User: The site on bacterial ribosome-binding factor A mixes nonpolar side chains, exposed loop backbone and charged helices. How can a nanobody cover the greasy parts while keeping the polar groups satisfied?

Target: MSQGSRRERVADLLRSELSELLTRTVKDPGLGFVTLTRVDLTADLQHARVYYTCIGDQQACQNSAKALERAAPFLRRQIGKRLHLKRIPELRFNFDESIGHHERIQELLDGLGLSAQANQATLNDDDAE

Starting nanobody: QVQLQESGGGLVQAGGSLRLSCAKSGRSFIIITMGWFRQAPGKEREFVAAIRWNDGSTNYADSVKGRFTILRDKGMNTAYLQMNSLEPEDTAVYYCAALVYDPDTGDQYVFWGQGTQVTVSS

Folding the sequences together gives this model.
Amino acid sequence: MSQGSRRERVADLLRSELSELLTRTVKDPGLGFVTLTRVDLTADLQHARVYYTCIGDQQACQNSAKALERAAPFLRRQIGKRLHLKRIPELRFNFDESIGHHERIQELLDGLGLSAQANQATLNDDDAE
Amino acid sequence: QVQLQESGGGLVQAGGSLRLSCAKSGRSFIIITMGWFRQAPGKEREFVAAIRWNDGSTNYADSVKGRFTILRDKGMNTAYLQMNSLEPEDTAVYYCAALVYDPDTGDQYVFWGQGTQVTVSS
């Protein structure tokens, strides 16, 4: 199995486990409407960039970012317990800019009343049809 | 499929009260957060209030703190927004949103309600 395939599997596992922890265990009202989209691991598996989107105005999304930052040490400890990794990656949360650009366009179209049903059918993180 | 059924809007005089409700149907997904956003004519959609499902903790926009209360009923998968001391500036379409989690895949989704008009007259 190539190194890249293992890295991708570990990254997917981290995304799933972090999503579950945010759902069931983290108790922080500032999280709001946060969705994890992907995880990028460094080749040495010592650092993980956890990408997320949020729904809300600028203040709500800033609160989400701060809540994720506060939760990061707890999340790292829980990941270590759950995955029994010899090296637990440091977690860094980054807003997913590729998703953010798409959502900004959708908000403009929604404001004009032109796009609701078609966009709902294509949304994979801010609406599941 | 998840659907959100909203109710409780209407016309009310300034100083009055309304209670919005939003019920989630569908049993396969777990609620993470429910809340409301609102959109007044000519303005962008703005955050109003949210409640985390696991512990009931709440978050409010500054403009509604002390006047609005968000509550949940876990057994009914329903959120409520109690709106007191309503002002004409609260006039908007209020949209319920639910962030949910599929425990089988780890995927998260946001669902939106159809929107409920709230009109506060002077």

Advisor: Each substitution has to balance packing against the cost of taking polar groups out of water. Every structure and outcome here is computed, and none is measured. Residues are numbered sequentially along each chain, without an antibody scheme, and each mutant is compared with the parent, the best design so far.

User: Binder Q108, in CDR3, rests on target T35 and hydrogen bonds to the backbone of L36. What does Q108M do?

Advisor: It scores above the starting design and becomes the parent. The pose shifts, and methionine lies against target S19, T35 and L36. Its flexible, nonpolar chain probably gains more in packing than it loses with the hydrogen bond.

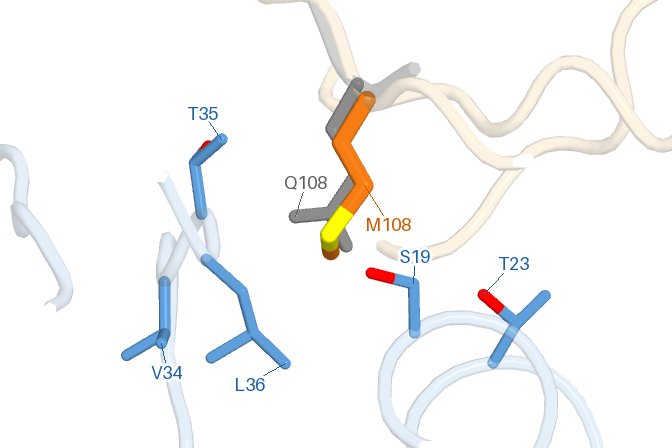
Q108M is shown with the old side chain gray, the new one orange, and target S19, T35 and L36 among the blue residues. The close-ups each come from a single predicted structure, whose polar contacts are dashed; the discussion ignores those that don't recur across predictions.

User: What if M108E puts an acid in place of that methionine, beside target S19, T35 and L36?

Advisor: Predicted binding is greatly reduced, so M108 stays. No reliable pose emerges. Glutamate is about the size of the original glutamine, which suggests that the trouble is burying a charge.

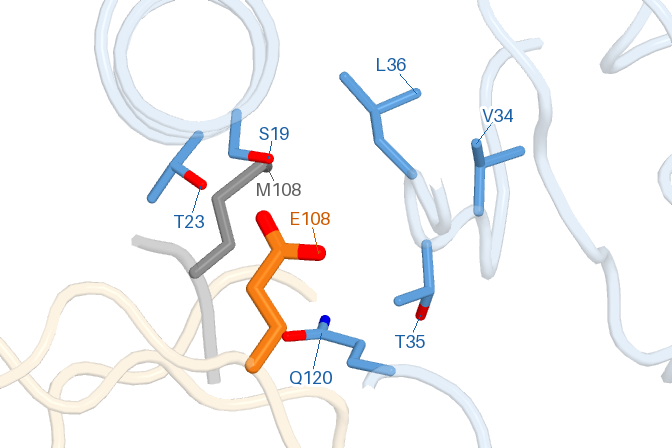
M108E is drawn with target S19, V34, T35 and L36.

User: In CDR2, binder N59 hydrogen bonds to the backbone of target P29. How does N59Y fare?

Advisor: It scores about level with the parent and is not kept. In a shifted pose, tyrosine hydrogen bonds to target N63 instead, so one polar contact may simply replace another.

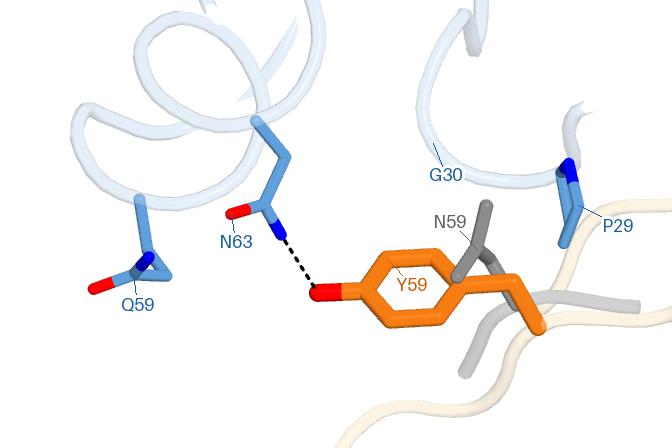
N59Y appears with target P29 and N63.

User: Binder A97 in CDR3 touches target F33. What about A97W?

Advisor: This is computed to be strongly unfavorable, and alanine remains. The complex cannot be modelled with confidence. Tryptophan probably takes up space that the target's ring needs.

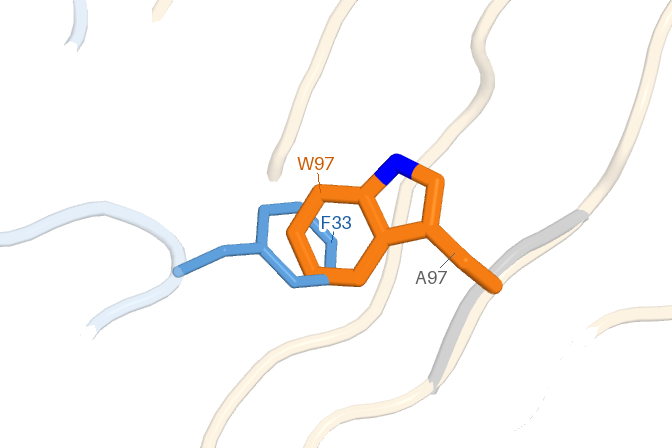
A97W is shown beside target F33.

User: Binder T33 in CDR1 also meets target F33, and hydrogen bonds to the backbone of target G32. What happens with T33V?

Advisor: The mutant scores far below the parent and is dropped. It has no dependable pose. Valine keeps roughly the shape of threonine but has a methyl in place of the hydroxyl, so losing that hydrogen bond is the likely cause.

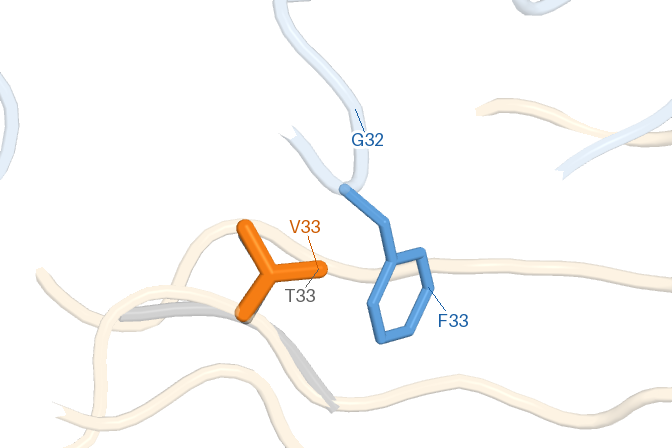
T33V is drawn with target G32 and F33.

User: Binder Y101 in CDR3 lies along a target helix, against S19, E20 and T23. And Y101F?

Advisor: It is far superior by the score and becomes the parent, with M108 retained. The ring touches the same residues, while the pose shifts and binder R52 gains contact with target L31. Removing the hydroxyl may lower the cost of shedding water or let the ring settle better, though the contacts alone hardly explain so large a gain.

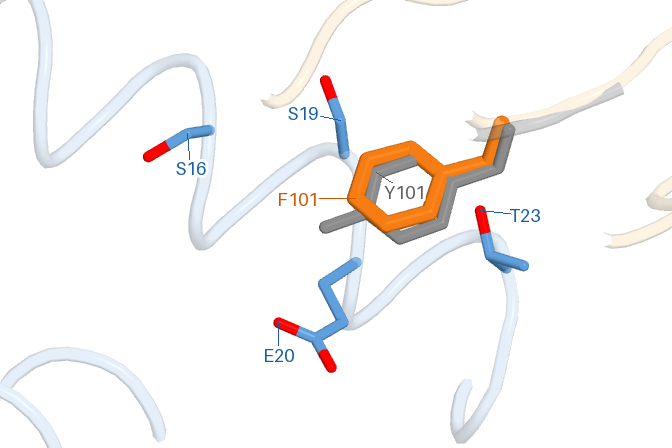
Y101F appears with target S16, S19, E20 and T23.

User: With F101 now against target S19, E20 and T23, what does F101D do?

Advisor: Predicted binding is sharply reduced, and the parent stands. The mutant's placement is uncertain. Aspartate gives up the ring's broad surface and would plausibly be repelled by target E20.

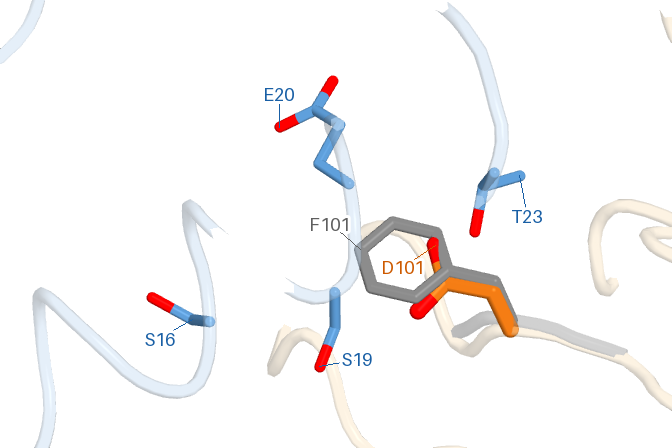
F101D is shown with target S16, S19, E20 and T23.

User: And F101I, replacing the same ring on that helix?

Advisor: It scores far below the parent, so F101 stays. Isoleucine touches target S19 and T23 but misses E20. As the pose shifts, binder I30 leaves target T23, binder R52 leaves target L31, and binder T33 loses its hydrogen bond to target G32. Being nonpolar is apparently insufficient: a flat ring may seat the binder so that these other contacts can form.

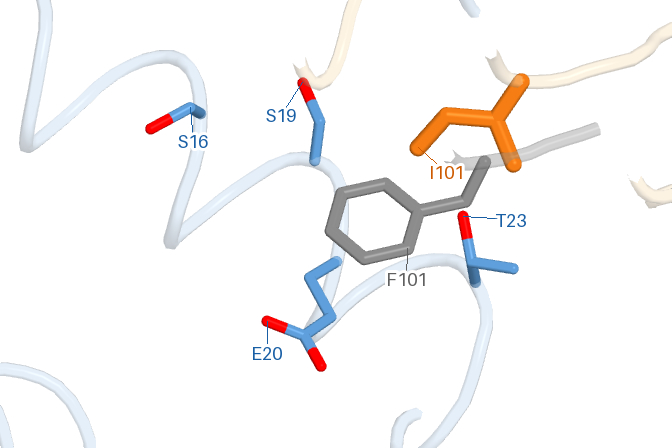
F101I is drawn with target S16, S19, E20 and T23.

User: Binder D55 in CDR2 leans on target K27. What follows from D55S?

Advisor: Predicted binding is essentially unchanged, and D55 is retained. Serine still touches the lysine, suggesting that the negative charge adds little here.

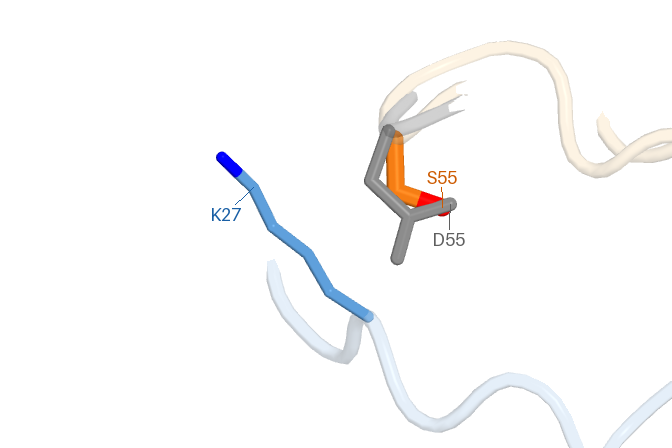
D55S appears beside target K27.

User: Binder D107 in CDR3 forms a salt bridge with target R15. How does D107N compare?

Advisor: It is computed to be about neutral and is not carried forward. Asparagine hydrogen bonds to the same arginine, so an uncharged polar partner of similar size seems to serve about as well.

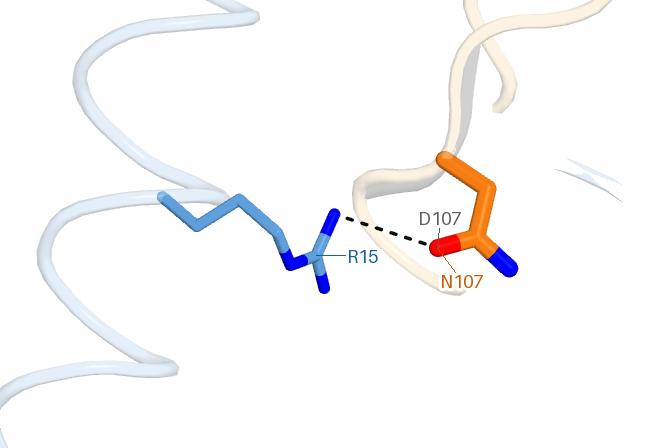
D107N is shown with target R15.

User: What if D107W replaces that aspartate next to target R15?

Advisor: The mutant is far inferior by the score, and D107 stays. No trustworthy arrangement of the complex is found. Since aspartate and asparagine both fit, tryptophan is probably too bulky, and it lacks their side-chain oxygen for pairing with the arginine.

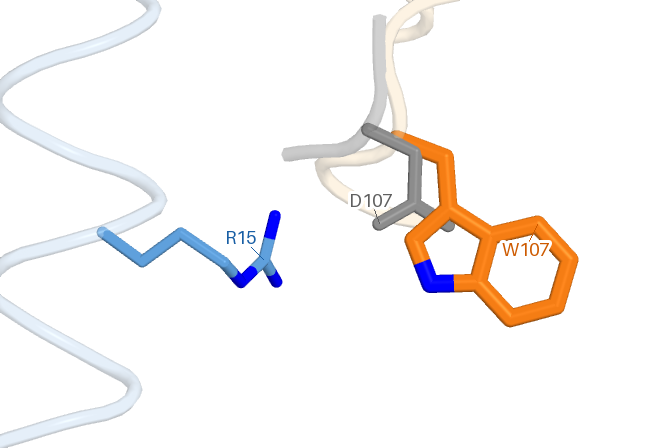
D107W is drawn with target R15.

User: Binder I32 in CDR1 contacts target T23. What is the effect of I32V?

Advisor: Predicted binding is improved, and V32 joins F101 and M108 in the parent. Valine still touches target T23. The pose shifts, with binder N59 losing its hydrogen bond to target P29 and binder M108 losing contact with target L36. The shorter side chain may ease the fit, but the contacts do not account for the gain.

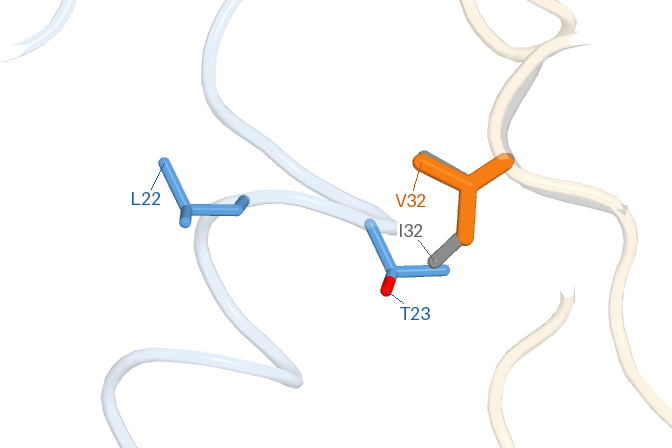
I32V appears with target L22 and T23.

User: Binder F111 in CDR3 has no consistent contact with the target. What does F111Y do?

Advisor: It scores roughly the same as the parent, which is kept. Tyrosine finds no lasting partner either, although the pose moves and binder L99 loses contact with target V34. The added hydroxyl probably lies outside the main interface.

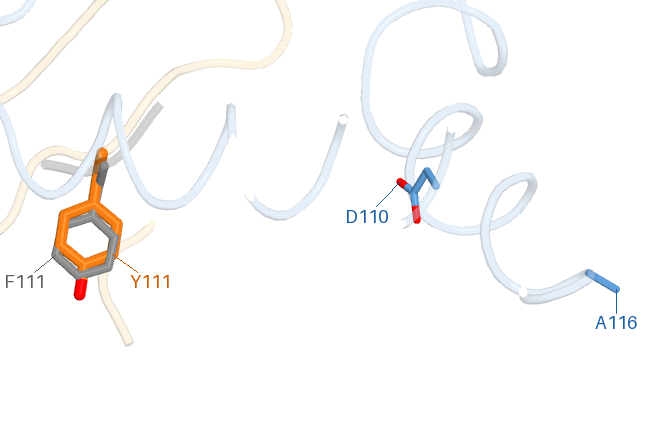
F111Y is shown with target D110 and A116.

User: Binder G35 in CDR1 only grazes target F33. How about G35D?

Advisor: That is computed to be highly unfavorable, so glycine stays. The prediction settles on no clear pose. Aspartate likely crowds the target's ring and brings a charge into nonpolar surroundings.

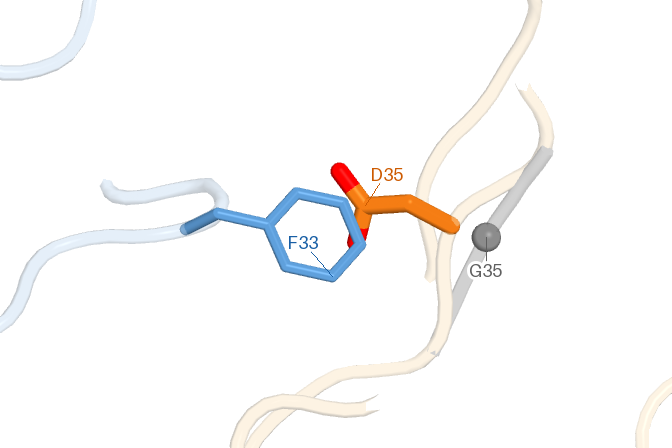
G35D is drawn beside target F33.

User: Binder N54 in CDR2 hydrogen bonds to the backbone of target T23 and V26. What happens with N54R?

Advisor: It scores below the parent and is set aside. In a shifted pose, arginine lies against target R24 and hydrogen bonds to its backbone, but comes close to the positive charge of target K27. Binder L99 also loses contact with target V34. Repulsion and the loss of asparagine's backbone bonds probably outweigh the new contacts.

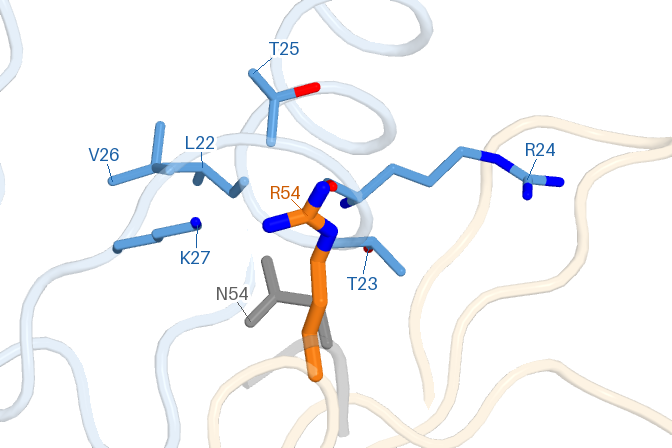
N54R appears with target T23, R24, V26 and K27.

User: Which design is best overall?

Advisor: The design with I32V+Y101F+Q108M, which scores far above the start and has a confidently predicted interface.

Its sequence: QVQLQESGGGLVQAGGSLRLSCAKSGRSFIIVTMGWFRQAPGKEREFVAAIRWNDGSTNYADSVKGRFTILRDKGMNTAYLQMNSLEPEDTAVYYCAALVFDPDTGDMYVFWGQGTQVTVSS

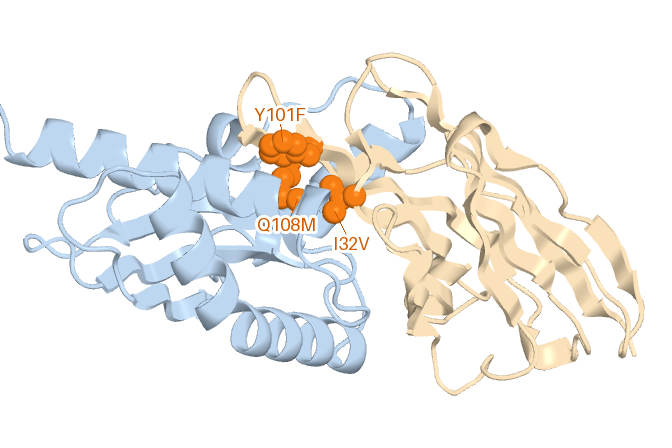
The whole final complex has the target in pale blue and the binder in pale orange, with the side chains from I32V+Y101F+Q108M as orange spheres.

User: What does this target want from a binder?

Advisor: The predictions favor nonpolar side chains of particular shapes along the target helix from S19 to T23: phenylalanine at binder position 101, valine at 32, and methionine at 108, which also reaches target T35. Around target F33, they favor keeping binder G35 and A97 small. Binder F37 and L99 also touch that ring, and binder F37, V110 and W112 cover target I55, though no mutant tests those residues.

Among the polar contacts, the predictions favor binder T33 and N54 for hydrogen bonds to the target backbone, which the untested binder R52 also engages. Target R15 suits a small polar partner at binder position 107, charged or neutral. The substitutions at binder positions 55, 59 and 111 make little computed difference.

In the binder, the predictions argue against acids at 35, 101 and 108, tryptophan at 97 and 107, isoleucine at 101, removing the hydroxyl at 33, and arginine at 54, near target K27.